# A Nanobody Against the Ribonuclease P Protein

An arginine on a strand of the target, the ribonuclease P protein component from Petrotogaceae, made this site distinctive: it met acidic, aromatic and polar side chains of the starting nanobody at once. Every structure and outcome described here was computed, and none was measured.

Target sequence: MEGQTFKKKERLRLKRNFKNVFEKGGRLIDNNFVIIYVPNTMDYNRIAVIVNRKFGNAVVRNLIKRYIREIYRTNKTFFPLGYDFVFIPRKELSKNFKGIDYSQIKNQILKLVRKLEA

Starting nanobody: EVQLVESGGGLVQPGGSLRLSCAASGFTFDDDDDIGWVRRAPGKGEELVARYMLMIDRTYYADSVKGRFTISADISKNTAYLQMNSLRVEDTAVYYCARDKFTDLRPNSFDIWGQGTLVTVSS

Co-folded model of the target and the binder:
């Protein structure tokens, strides 16, 4: 499936880029997610997922990370090119996580990202 | 009245330590807040020395202070702290506490600032 891969170069290294992302990044926010975005100097995107330890146990945290990475990988056309993105699932999502399936999470993320088109 | 009040500044010798406090009133720190310590030295612009992102429970430090300064917060006291160790003459500055509330479609920016507390590092 060309265009649905998630290469190692597309992983944002937060230790090196934390200042740029969190000082200069724009914000997309709803009850369930914060998405931070900042232009980079490349012709591809990099992403990171940050999940607070209070979100859930390791199984839950790894699951939401996998969901977010898969959503990005399979919906890249929704994301403008040349950006670094940081996805942060919020505490409110953790309260309802058992009642929300993958498709609902996908729709919430893509709804937020569409705000960049306006 | 919404305010941040810094305390704990003063004169200290190189190699010494100080603990700055930042008490919030008129609002309560919550998970949507970042707390920052910004310093301004004579002849220099503002430098963000530490940021505590409550939402993700992570801290950021400028390279100039990494390993020497520690930001923390006690939410039950509505107070943030900056522990400054191994102080150097170049740490001399007015230190400001600040709050950045996450809001949609805006760049990161601090919207509540304290009046600052002077730290002088001199033999």
């Amino acid at each position: 499936m060309e265009g649905q891969t998630f290469k190692k170069k597309e992983r944002l290294r937060l230790k090196r880029n934390f200042k740029n992302v969190f000082e200069k990044g724009g914000r997309l926010i709803d009850n369930n997610f914060v998405i931070i975005y900042v232009p980079n100097t490349m012709d591809y995107n990099r992403i990171a997922v940050i999940v607070n330890r209070k979100f859930g146990n390791a199984v839950v945290r790894n699951l939401i990370k996998r969901y977010i990475r898969e959503i990005y990988r399979t919906n890249k056309t929704f994301f403008p090119l040349g950006y670094d993105f940081v996805f942060i699932p919020r505490k409110e999502l953790s309260k309802n996580f058992k009642g929300i399936d993958y498709s609902q999470i996908k729709n919430q993320i893509l709804k937020l990202v569409r705000k960049l088109e306006a | 009245e919404v305010q941040l009040v810094e305390s704990g500044g003063g004169l200290v010798q190189p190699g010494g330590s100080l603990r700055l406090s930042c008490a919030a009133s008129g609002f309560t720190f919550d998970d949507d807040d970042d707390i920052g310590w910004v310093r301004r030295a004579p002849g220099k612009g503002e430098e963000l020395v530490a940021r505590y992102m409550l939402m993700i429970d992570r801290t950021y430090y400028a390279d100039s202070v990494k390993g020497r300064f520690t930001i923390s917060a006690d939410i039950s006291k509505n107070t943030a702290y900056l522990q400054m160790n191994s102080l150097r003459v170049e740490d001399t500055a007015v230190y400001y506490c600040a709050r950045d509330k996450f809001t949609d479609l805006r760049p990161n920016s601090f919207d509540i600032w304290g009046q600052g507390t002077l730290v002088t590092v001199s033999s």

That arginine was target R27. Numbering ran sequentially along each chain, without an antibody scheme. Each round made substitutions in the incumbent, the best binder design so far.

## Round 1: P107Q

Binder P107, in CDR3, only grazed target G25. With glutamine there, computed binding was essentially unchanged, and the incumbent stayed. Q107 hydrogen-bonded to the backbone of target K24, perhaps merely replacing a bond to water.

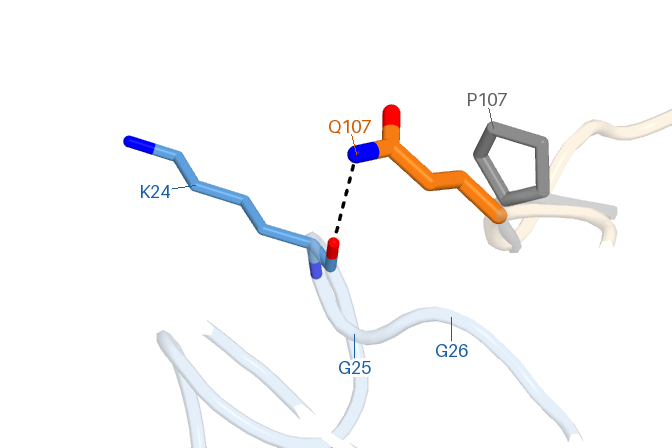
P107Q beside target K24, G25 and G26, with the old side chain gray, the new one orange and target residues blue. Dashes in these pictures mark polar contacts in a single prediction; the discussion ignores those that don't recur across predictions.

## Round 2: D32Q and D57Q

In CDR1, D32 formed a salt bridge with target R90, while D57 in CDR2 brushed target N52 and R53. Changing both to glutamine ranked worse, and the pair was dropped. The model could not place this variant reliably. Losing the salt bridge may have mattered, but neither substitution was tested alone.

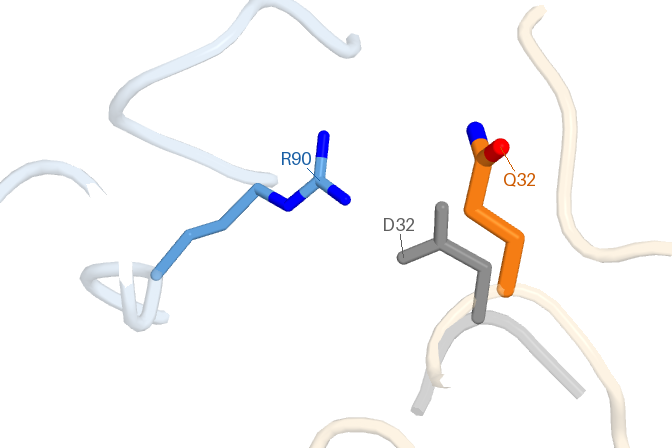
D32Q with target R90.

## Round 3: M53I

CDR2 residue M53 rested against the target's helical F18 and F22. Isoleucine was predicted to improve binding and entered the incumbent. It kept both contacts, and binder I56 now reached F22, although binder L48 and M55 lost their packing on target E23 and R90, respectively. A less flexible hydrophobic side chain may have suited these aromatic rings.

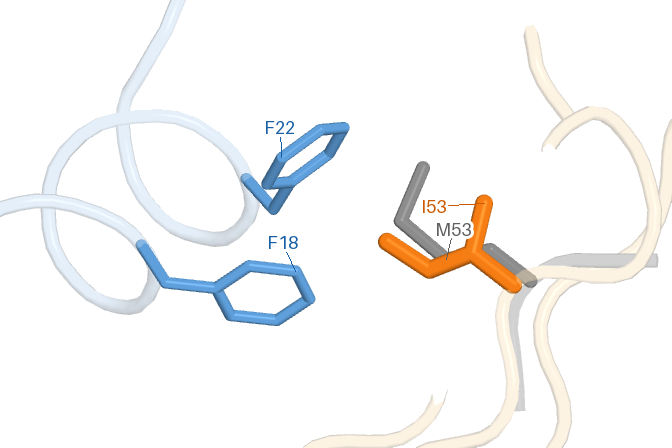
M53I with target F18 and F22.

## Round 4: I56N

Binder I56, also in CDR2, lay among target F22, I50 and I88. The asparagine variant was far less likely to bind, by the model, and was discarded. No dependable pose emerged, plausibly because an amide would give up water without finding polar partners in this hydrophobic patch.

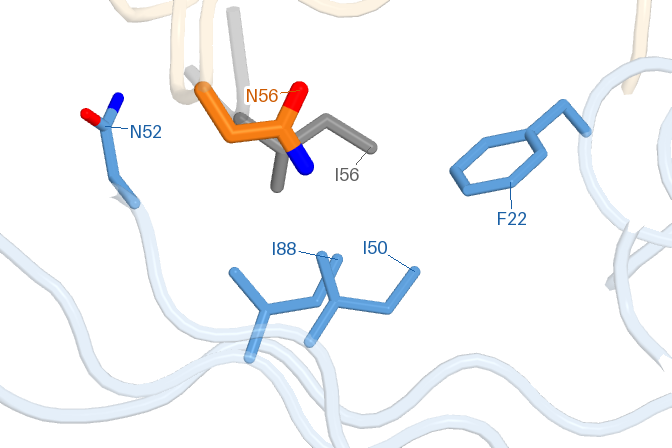
I56N laid onto the earlier design's pose, with target F22, I50, N52 and I88.

## Round 5: D31E

D31 in CDR1 made only marginal contact with target K91. Lengthening it to glutamate ranked about the same, so aspartate remained. E31 formed a salt bridge with target R90, and binder L105 gained contacts with target R27 and L28. The cost of ordering a longer side chain may have offset these gains.

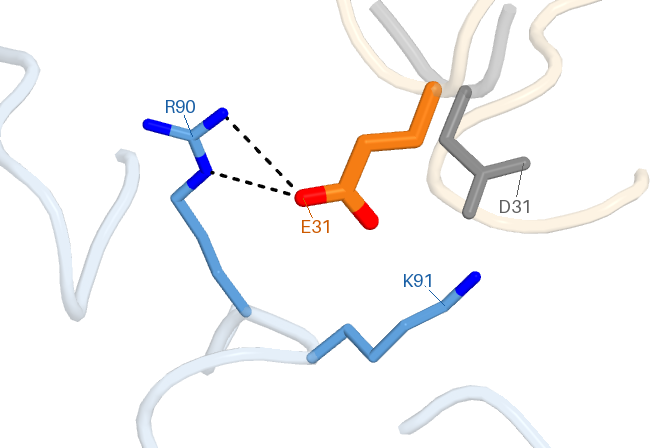
D31E with target R90 and K91.

## Round 6: N108S

In the incumbent, N108 of CDR3 scarcely reached target R27. Computed binding went up with serine, which was carried forward. S108 sat against target E23, and binder L105 gained a backbone-to-backbone hydrogen bond with R27. The smaller residue possibly let the loop settle along the target strand.

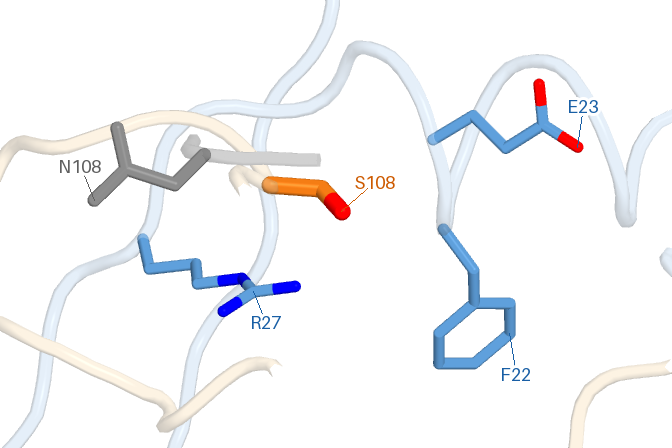
N108S with target F22, E23 and R27.

## Round 7: I53L

Binder I53 contacted target F18 and F22. Its isomer leucine left predicted binding about level and was not adopted. L53 touched the same rings, suggesting that they tolerated either branching pattern.

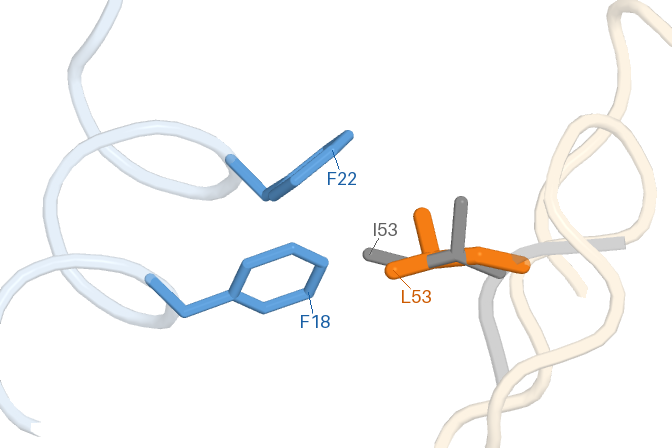
I53L with target F18 and F22.

## Round 8: I56T

Threonine was next placed at binder I56, which nestled against target F22, I50 and I88. The variant ranked far worse, and isoleucine stayed. T56 retained I50 and I88 but lost F22, while binder R58 picked up contact with I50. Threonine preserved the branching, so the patch probably needed isoleucine's reach and nonpolar surface, consistent with the asparagine result.

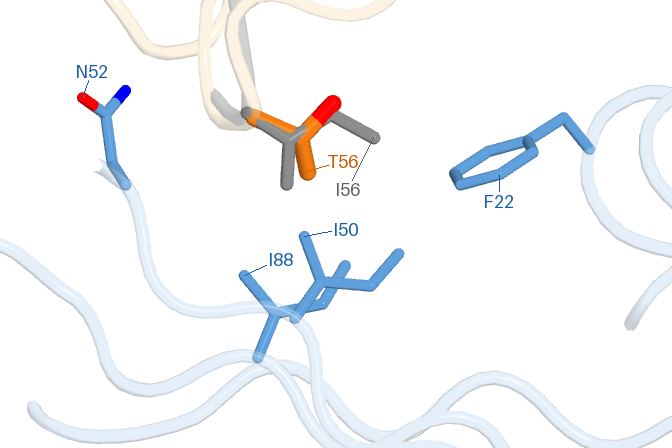
I56T with target F22, I50, N52 and I88.

## Round 9: L105F

L105 in CDR3 met target R27 through a hydrogen bond between their backbones. With phenylalanine, the design was expected to be a stronger binder and became the incumbent. F105 kept that bond and pressed against target L28 and K115, likely covering surface that leucine had missed. Binder M55 also regained target R90, although binder R106 approached the similarly charged R27.

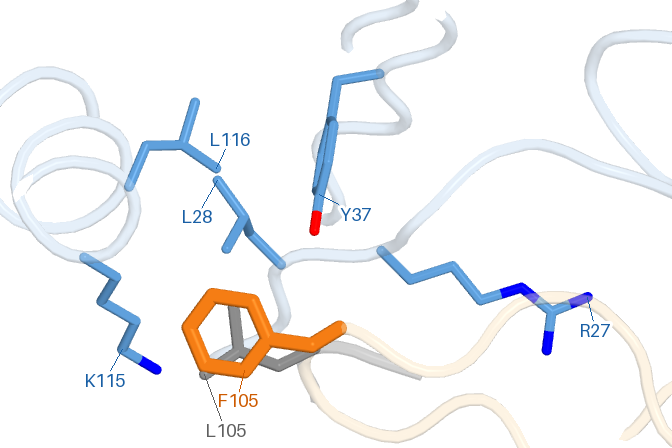
L105F with target R27, L28, Y37, K115 and L116.

## Round 10: M55I and F102M

M55 in CDR2 lay against target V34, I88 and R90, its backbone hydrogen-bonded to N52. F102 in CDR3 leaned on target R27 and V34. Together, the substitutions were predicted to improve binding, and both were kept.

Each new residue retained the old partners. Binder D31, D32 and F105 gained packing on target K91, R90 and L116, respectively, and binder R106 no longer crowded R27. A better fit around V34 seemed plausible, but the credit could not be divided.

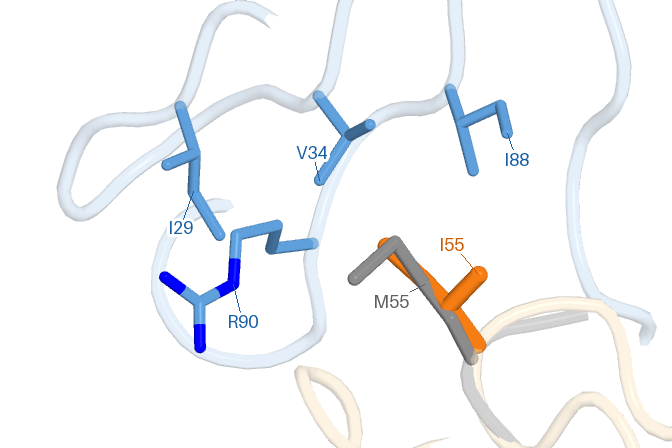
M55I with target I29, V34, I88 and R90.

## Round 11: L54S

CDR2 residue L54 just skimmed target N52. Computed binding went down sharply with serine, and the incumbent stood. S54 was equally peripheral, so its own contacts did not explain the drop. Farther away, binder D30 lost its salt bridge to target K91, while binder D31 switched its bridge from target R90 to K91 and lost a hydrogen bond to the K91 backbone. Leucine may have supported the arrangement of the loops.

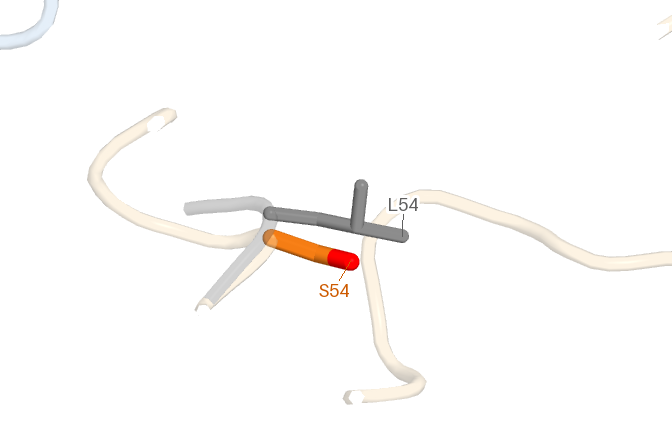
L54S, with no target residue close enough to be drawn.

## Round 12: D57E

Binder D57 lightly touched target N52. Glutamate made no appreciable difference to the ranking and was set aside. E57 lay against target N52 and K54, forming a salt bridge with the latter, while binder Y60 traded packing on target F18 for a hydrogen bond to K19. Gains and losses may have cancelled.

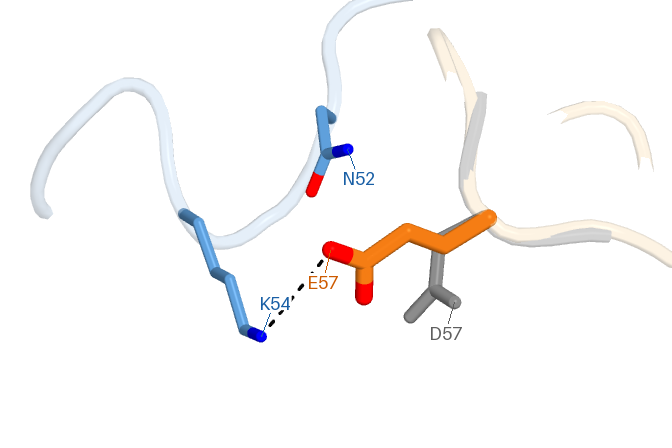
D57E with target N52 and K54.

## Round 13: D104F

D104 in CDR3 rested on target K115, formed a salt bridge with it and hydrogen-bonded to the backbone of target I29. Phenylalanine was predicted to impair binding severely and was rejected. The pose shifted, F104 settled against target R27 and I29, and binder D34 lost its salt bridge to R27. Nonpolar contact apparently could not replace the carboxylate's anchoring.

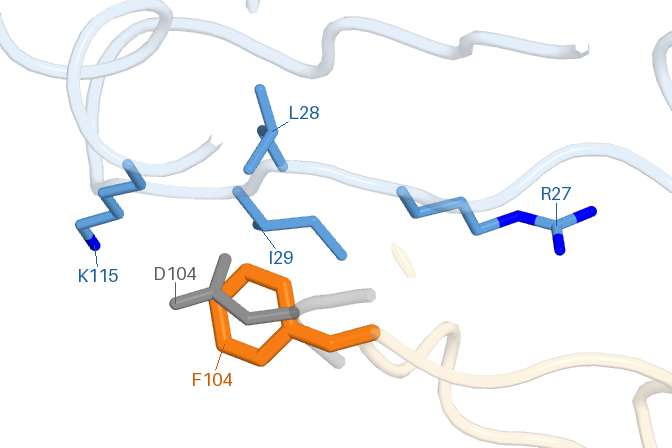
D104F with target R27, L28, I29 and K115.

## Round 14: F105A

The ring of binder F105 covered target L28, K115 and L116. Trimming it to alanine gave what was expected to be a far weaker binder, so phenylalanine stayed. A105 kept the backbone bond to target R27 but lost the packing, suggesting that the ring supplied much of this position's value.

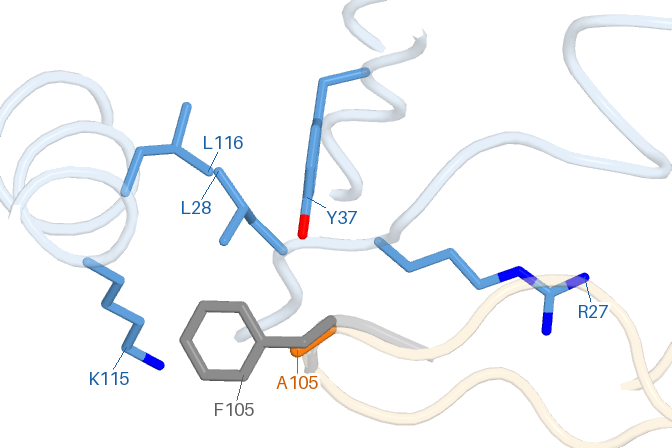
F105A with target R27, L28, Y37, K115 and L116.

## Round 15: F105G

Glycine removed the whole side chain with which binder F105 touched target L28, K115 and L116. This ranked worse than the incumbent and was not kept. At this position, only the backbone bond to target R27 survived, again implicating lost packing. The contacts did not clearly explain why glycine cost less than alanine, although binder D57 gained a salt bridge to target R53.

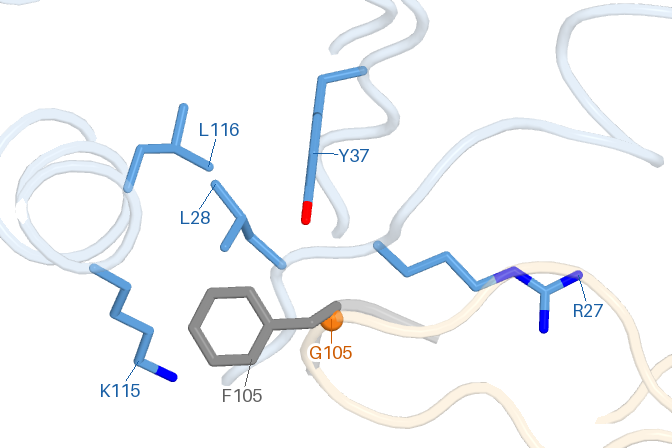
F105G with target R27, L28, Y37, K115 and L116.

## The final design

The best design carried M53I, M55I, F102M, L105F and N108S. It ranked far better than the start, and its interface was predicted with confidence.

Final nanobody: EVQLVESGGGLVQPGGSLRLSCAASGFTFDDDDDIGWVRRAPGKGEELVARYILIIDRTYYADSVKGRFTISADISKNTAYLQMNSLRVEDTAVYYCARDKMTDFRPSSFDIWGQGTLVTVSS

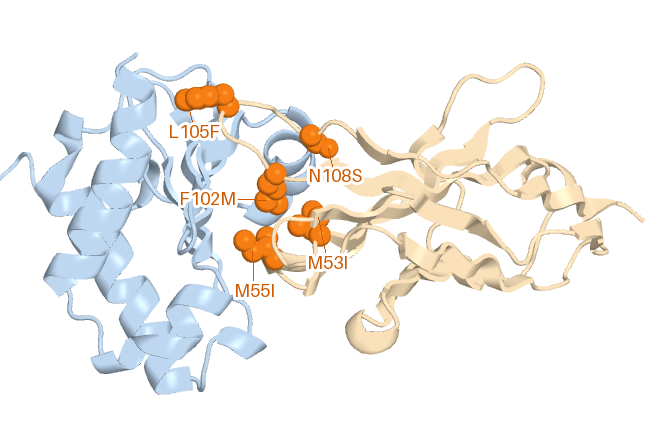
The final complex, with the target pale blue, the binder pale orange and side chains that differ from the start as orange spheres.

## What the predictions favored

In CDR2, the predictions favored branched hydrophobic side chains: isoleucine or leucine at binder position 53 against target F18 and F22, and isoleucine at 56 reaching target F22, I50 and I88. Binder I55 and M102 were favored as a pair around target V34.

In CDR3, they favored aspartate at 104 for target K115 and the I29 backbone, an aromatic ring at 105 over target L28, K115 and L116, and a small serine at 108. Acidic binder residues complemented the basic surface, with D30, D31 and D32 facing target R90 and K91, and D34 and D100 facing target R27.

The predictions argued against polar replacements at binder positions 54 and 56, a bulky hydrophobe at 104, a tiny residue at 105, and neutralizing D32 and D57 together. Extra polar contacts from positions 31, 57 and 107 brought no clear computed benefit.